# Interface variants of a minibinder against an Enterobacteriaceae DNA-binding transcriptional regulator

Target sequence: MRRSNDPQRREKIIAATLEAIATHGIHAVTHRKIAIIAQVPLGSLTYYFSGIDELLTIAFRRFTEIMTEQYQSFFTGVSEPIEACEAITEMIHSAQITTPEKMALMYQLYAFASRKPALKKVMQNWMHSSQQTLQQWFDPDTARALDAFIEGMTLHFVTDSKPLTRDDILKMVKRIAGE

Starting binder sequence: HYLTPEDFEQAEAEFLEILEAEAKDEEEYYAVVDVLMYLGEKVKEGASEEELLAIIQKEAEKYEALKRIIPQTMAYLKIFRKYAEQEEAAAAQQ

Backbone model:
């Protein structure tokens, strides 16, 4: 059996693109850097993707899909709004969504979404998914406010010199949610 | 007639060496690589040789390196098409 197209190679290229963005910033990402990180020949990019802008968009879409899945996982078994407040608190406090790599990718996506319509769409879909998840327990205005709070706390976590306690975060979340 | 994955990778490497020698800098090199990626997508969509050449000639107005290597670019795309068709045929038989 000859070596055929490797679906894992396409996925390796996407993953390598995210790593390159997180490490070097979107401006410094090159086809060669992606190929080196993915451990594939540079020519593999020409077979799988129609251009660097498409690859960046696919990579960010994959990132937001991963983040959406992780976001949703915090709400497993939640039925009441107060339990959702506790899940939001754990999401913020656990730092699972605020790793340096994830924060670097979020900063890049925000920085370039206004200039690249495809990335703006990725961002819009991600915000929709997050708010739609919260709307299972909260009205749309409350879900929007909680989503903004999560996003703001995520940004502050990396730069804040005094980390908030779980209890402090829960009090803030409950105040926003009206719990 | 049959192209192994190694044959295809060799043809790509040879073309990319030609492009690197002709590009004035890394910016032009990567811009032309992007053009090549676009052309590969067009090949997979069934674009004719005339259609591909028209795209290359248009892009060559922007990139002098590409202008100098149009025949080599067309030769590479023929190899790309043959390889892509082989891969599609193999996948259909699985």
């Amino acid at each position: 059996m000859r070596r055929s197209n490797d679906p894992q190679r396409r996925e390796k290229i996407i993953a390598a693109t995210l790593e390159a963005i997180a490490t070097h910033g979107i401006h410094a990402v090159t086809h060669r850097k992606i190929a080196i990180i993915a451990q594939v020949p540079l020519g593999s990019l020409t077979y799988y993707f129609s251009g660097i802008d498409e690859l960046l968009t696919i990579a960010f879409r994959r990132f937001t899909e991963i983040m959406t899945e992780q976001y949703q996982s915090f709400f497993t078994g939640v039925s009441e709004p107060i339990e959702a407040c506790e899940a939001i608190t754990e999401m913020i406090h656990s730092a699972q969504i605020t790793t340096p790599e994830k924060m670097a990718l979020m900063y890049q996506l925000y920085a370039f979404a206004s200039r690249k319509p495809a990335l703006k769409k990725v961002m819009q879909n991600w915000m929709h998914s997050s708010q739609q998840t919260l709307q299972q327990w909260f009205d749309p205005d409350t879900a929007r406010a909680l989503d903004a709070f999560i996003e703001g706390m995520t940004l502050h976590f990396v730069t804040d010199s005094k980390p908030l306690t779980r209890d402090d975060i829960l009090k803030m979340v409950k105040r926003i949610a009206g719990e | 007639h049959y192209l192994t994955p190694e044959d295809f990778e060799q043809a790509e490497a040879e073309f990319l060496e030609i492009l690197e020698a002709e590009a004035k800098d890394e910016e032009e090199y990567y811009a032309v690589v992007d053009v090549l990626m676009y052309l590969g997508e067009k090949v997979k969509e069934g674009a004719s040789e005339e259609e591909l050449l028209a795209i290359i000639q248009k892009e060559a107005e922007k990139y002098e390196a590409l202008k100098r290597i149009i025949p080599q670019t067309m030769a590479y795309l023929k190899i790309f098409r043959k390889y892509a068709e082989q891969e599609e045929a193999a996948a259909a038989q699985q």

The site on the target, a DNA-binding transcriptional regulator, comprises Thr30 to Arg32, a stretch of helix and loop from Pro41 to Ile52, and residues near the N-terminus. The 94-residue binder meets it with helices 1, 2 and 4. All structures and binding outcomes here are computed, and none is measured. Each variant is built on and compared with the baseline, the best design up to that point.

(1) Variant p.Asp34Glu, in helix 2, is annotated as affinity-lowering in the prediction and is set aside. Binder Asp34 hydrogen-bonds to target His31 and the Ile52 backbone while resting against Gly51 and Ile52. The glutamate variant cannot be placed on the target with confidence. Since the charge is unchanged, the extra methylene probably carries the carboxylate past its partners.

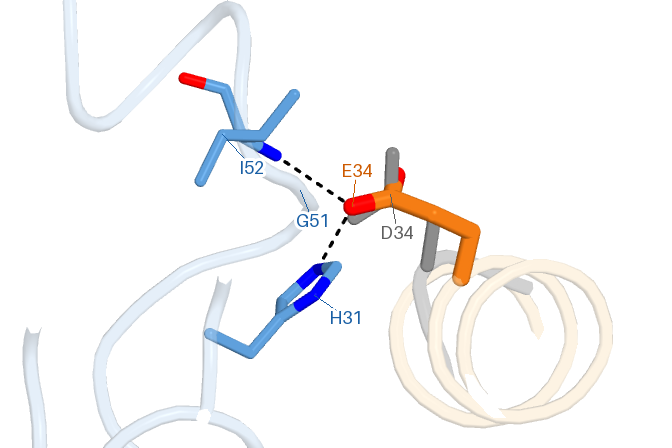
The p.Asp34Glu edit, with the old side chain in gray, the new one in orange and target His31, Gly51 and Ile52 in blue. Each close-up shows one of several predicted models, with close polar atoms joined by dashes; the description keeps to bonds found in a majority of the models.

(2) Introducing p.Glu12Thr in helix 1 gives an improvement in predicted binding, and this variant becomes the baseline. Threonine keeps the contact with target Gly43 but gives up the hydrogen bond to Thr46. Elsewhere, binder Glu26 gains a salt bridge to target Arg32. A short, neutral side chain may sit against the glycine more easily than a long one that is costly to desolvate.

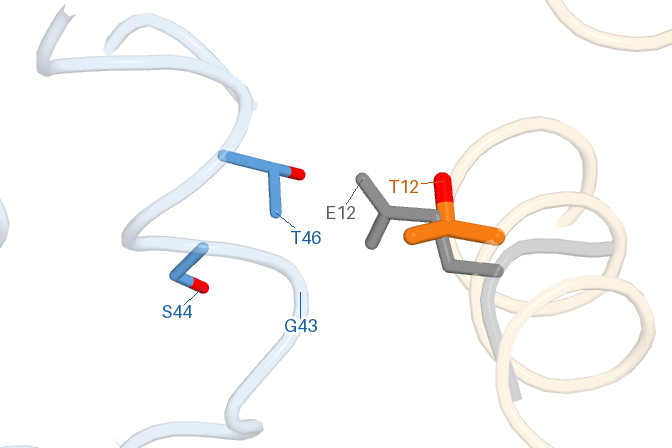
The p.Glu12Thr edit beside target Gly43, Ser44 and Thr46.

(3) Computed against the baseline, p.Glu9Asp in helix 1 is positive for binding and is carried forward. Aspartate retains the salt bridge to target Arg9 and adds contact with Pro41, while binder Glu87 comes to lie against target Tyr47. The shorter acid plausibly makes the same ion pair with a closer fit.

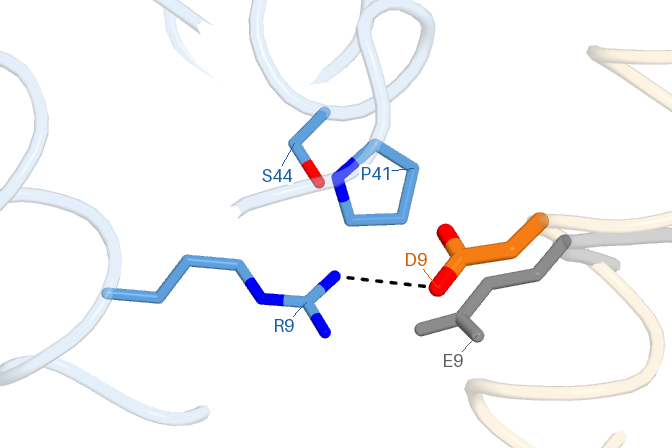
The p.Glu9Asp edit with target Arg9, Pro41 and Ser44.

(4) For this binder, p.Asp9Leu is predicted to hinder binding severely, so Asp9 stays. Leucine touches target Pro41 and Gly43 but cannot pair with Arg9, and binder Glu87 loses its contact with target Tyr47. Both acids tried here form the salt bridge, which suggests that nonpolar contact is a poor substitute for it.

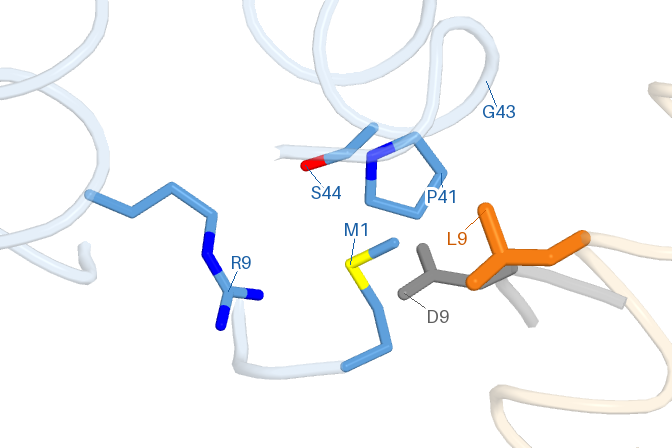
The p.Asp9Leu edit near target Arg9, Pro41 and Gly43.

(5) The modelled affinity of the p.Leu16Gln variant appears far lower than that of the baseline, and the edit is dropped. Binder Leu16, in helix 1, lies against target Leu42, whereas the glutamine variant has no reliable docked arrangement. A polar amide probably cannot replace this hydrophobic pairing.

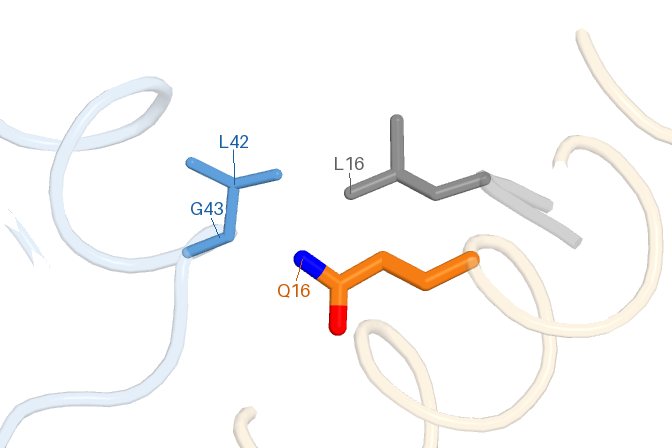
The p.Leu16Gln edit with target Leu42 and Gly43.

(6) Variant p.Glu20Gln, in helix 1, is annotated as lowering predicted affinity and is not kept. The salt bridge to target Arg32 becomes a hydrogen bond. The two side chains are nearly the same size, so the lost charge attraction is the likely cause.

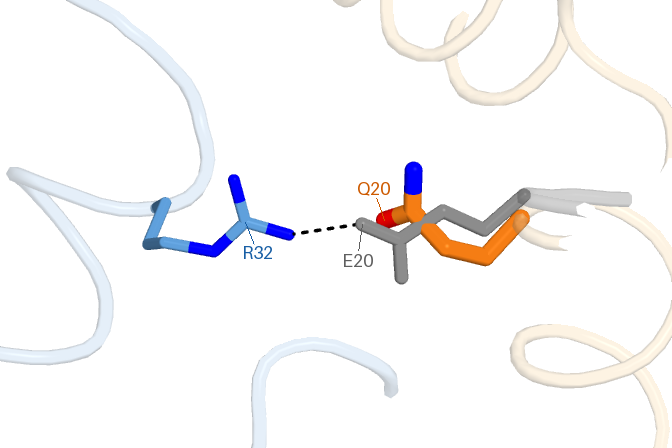
The p.Glu20Gln edit beside target Arg32.

(7) Introducing p.Met37Val in helix 2 brings a steep decline in computed binding, and the baseline stands. Binder Met37 nestles among target Leu45, Thr46, Phe49, Ser50 and Gly51. With valine, the binder's position on the target is uncertain. This short, β-branched residue presumably cannot fill the space that flexible methionine reaches, and it is also less suited to a helix.

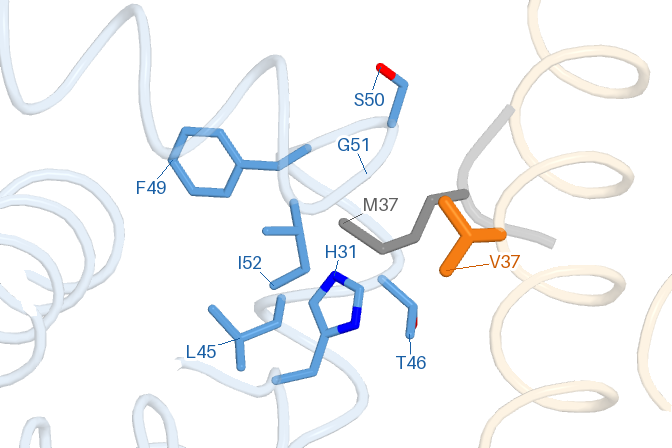
The p.Met37Val edit among target Leu45, Thr46, Phe49, Ser50 and Gly51.

(8) Computed together against the baseline, p.Val33Met and p.Glu41Ser in helix 2 are positive for binding, and both are carried forward. Binder Met33 keeps valine's contact with target His31 and extends to Leu42 and Thr46, while Ser41 meets target Ser50 as glutamate does. The gain comes although binder Glu20 loses its salt bridge to target Arg32, and binder Glu87 loses its hydrogen bond to the target Asn5 backbone and its contact with Tyr47. Methionine's reach may contribute, but neither edit is tested alone.

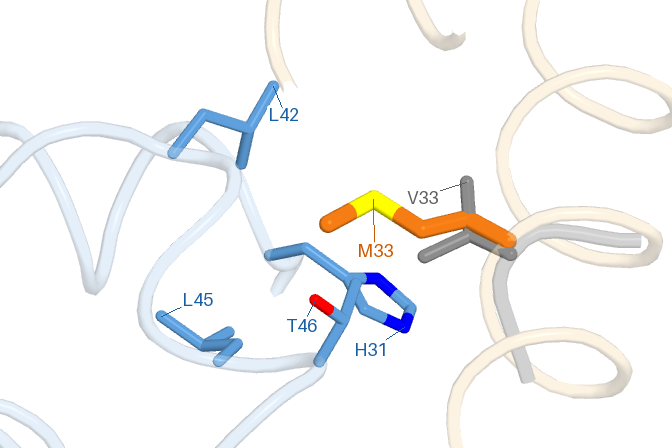
The p.Val33Met edit with target His31, Leu42, Leu45 and Thr46.

(9) For this binder, p.Tyr30Phe with p.Asp34Ala, both in helix 2, is expected to hinder binding greatly, and neither is kept. Phenylalanine still lies against target His31 and Arg32 but lacks tyrosine's hydrogen bond to Arg32 and its contact with Thr30. Alanine forfeits the hydrogen bonds to target His31 and the Ile52 backbone and only grazes Ser50. The lost polar interactions probably explain the decline, though each edit's share is unknown.

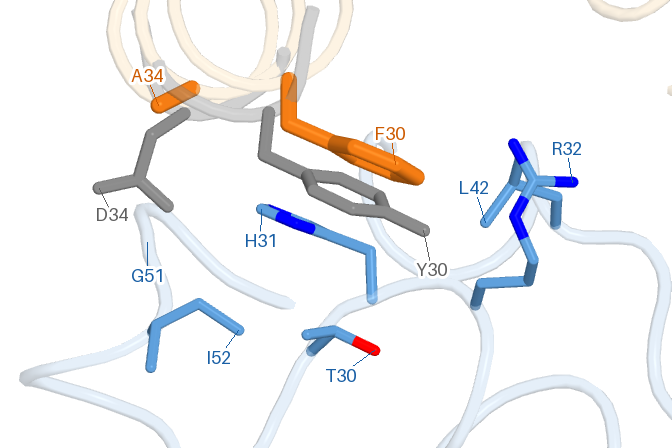
The p.Tyr30Phe and p.Asp34Ala edits with target Thr30, His31, Arg32, Gly51 and Ile52.

(10) The predicted affinity of the p.Tyr2Glu variant seems about the same as that of the baseline, which is retained. Neither residue at this loop position makes a lasting contact with the target, consistent with the flat result. Binder Asp9 picks up contact with target Pro41, without evident benefit.

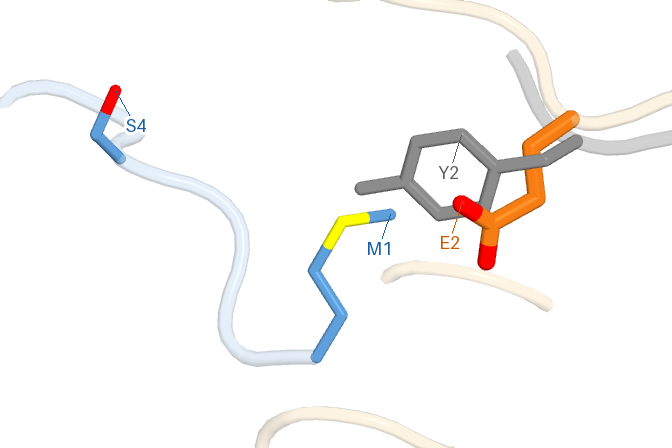
The p.Tyr2Glu edit with target Met1 and Ser4.

(11) Variant p.Asp34Ser is annotated as strongly affinity-lowering in the prediction and is discarded. Serine only brushes target His31 and Ser50, and aspartate's hydrogen bonds to His31 and the Ile52 backbone are gone. Taken with the glutamate variant, this suggests that the position needs both a carboxylate and the reach of aspartate.

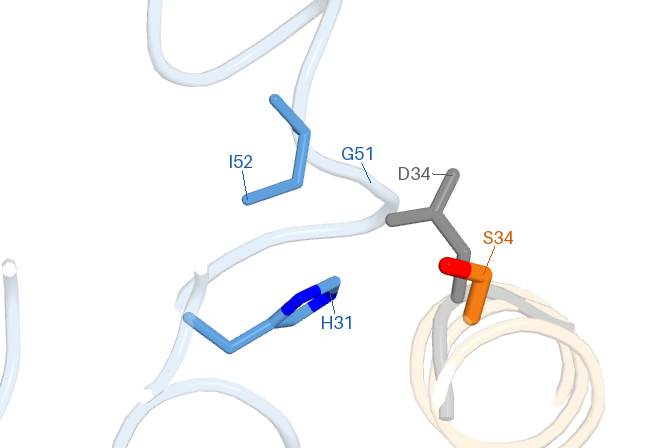
The p.Asp34Ser edit beside target His31, Gly51 and Ile52.

(12) Introducing p.Ser41Leu gives essentially no shift in modelled binding, so Ser41 remains. Both residues contact target Ser50, and binder Glu20 regains its salt bridge to target Arg32. Glutamate, serine and leucine all reach Ser50, so this contact appears to depend little on side-chain chemistry.

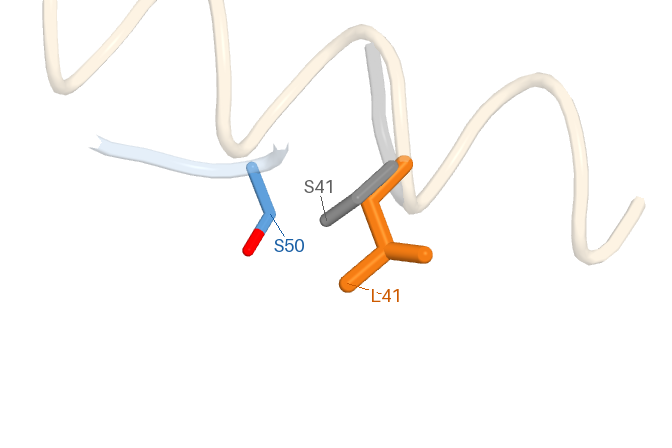
The p.Ser41Leu edit next to target Ser50.

(13) Computed against the baseline, p.Glu87Asn in helix 4 is roughly flat for binding and is not adopted. Glutamate touches and hydrogen-bonds to target Asn5, whereas asparagine bonds to target Tyr47. Binder Tyr76 also gains a hydrogen bond to target Thr46. These exchanges may approximately cancel.

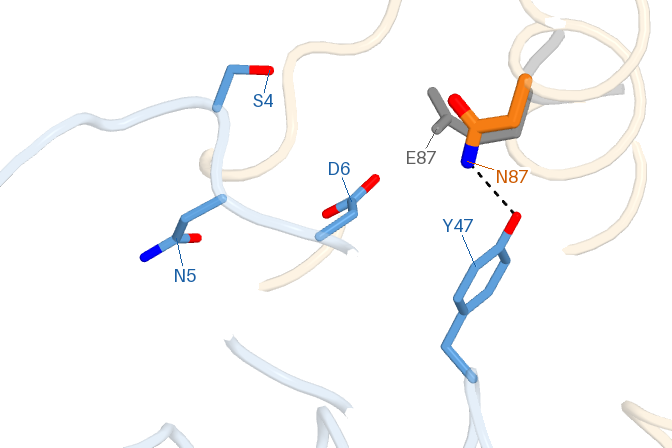
The p.Glu87Asn edit with target Ser4, Asn5, Asp6 and Tyr47.

(14) For this binder, p.Pro5Asp in helix 1 is predicted to be about binding-neutral, and Pro5 stays. Proline skims target Arg3, Ser4 and Asn5. Aspartate forms a salt bridge with target Arg2, and binder Glu20 again pairs with target Arg32. The contacts do not explain why these added ion pairs bring no gain.

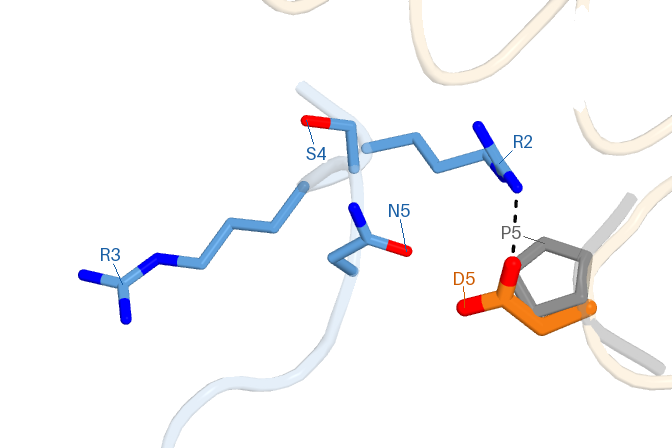
The p.Pro5Asp edit near target Arg2, Arg3, Ser4 and Asn5.

(15) The computed affinity of the p.Tyr76Trp variant appears higher than that of the baseline, and the edit is kept. At this helix 4 position, tyrosine scarcely reaches target Thr46, while tryptophan settles against it. Binder Asp9 gains contact with target Pro41, and binder Glu87 bonds to the target Asn5 backbone. Binder Asp34 and Leu36 lose contact with target Gly51 and Thr46, respectively. The larger indole ring probably covers Thr46 better, although the other shifts may contribute.

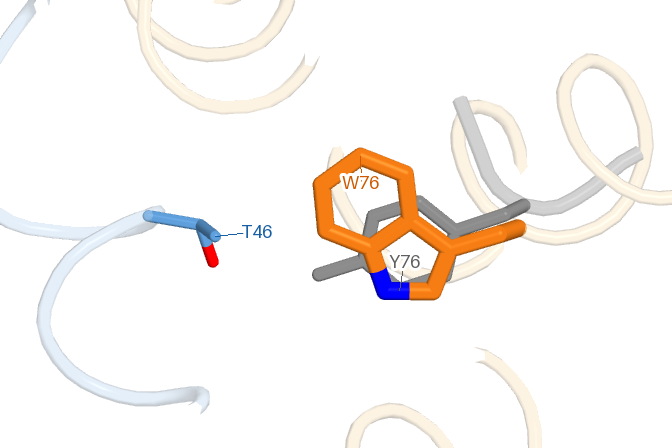
The p.Tyr76Trp edit beside target Thr46.

The best design overall carries p.Glu9Asp, p.Glu12Thr, p.Val33Met, p.Glu41Ser and p.Tyr76Trp. Its predicted binding is far better than that of the starting binder, and its interface is modelled with confidence.

Final binder sequence: HYLTPEDFDQATAEFLEILEAEAKDEEEYYAVMDVLMYLGSKVKEGASEEELLAIIQKEAEKYEALKRIIPQTMAWLKIFRKYAEQEEAAAAQQ

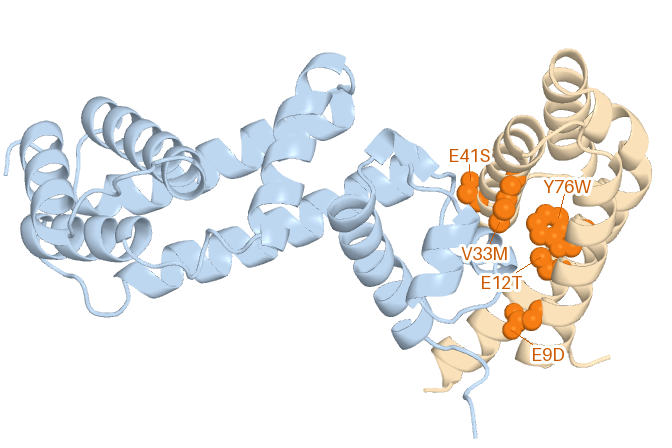
The whole final complex, with the target in pale blue, the binder in pale orange and the side chains that differ from the start as orange spheres.

The predictions favor a binder anchored by helix 2, with aspartate at position 34 bonded to target His31 and the Ile52 backbone, and methionine at 37 set among target Leu45, Thr46 and Phe49 to Gly51. Binder Tyr30, bonded to target Arg32, and binder Met33, against target His31 and Leu42, complete this patch, though each is tested only alongside another edit. On helix 1, the favored residues are a short acid at 9 for target Arg9, threonine at 12 against Gly43, and hydrophobic leucine at 16 against Leu42. Glutamate is preferred to glutamine at 20, although its salt bridge is absent from the final model. On helix 4, tryptophan at 76 suits target Thr46. Binder Phe8, Lys44, Phe80 and Tyr83 surround target Tyr47 but are not varied.

The predictions argue against lengthening or neutralizing binder Asp34, shortening Met37 to valine, making Leu16 polar, or trading the acid at 9 for a hydrophobic residue. The single edits at binder positions 2, 5, 41 and 87 leave predicted binding about the same, even when they add a salt bridge.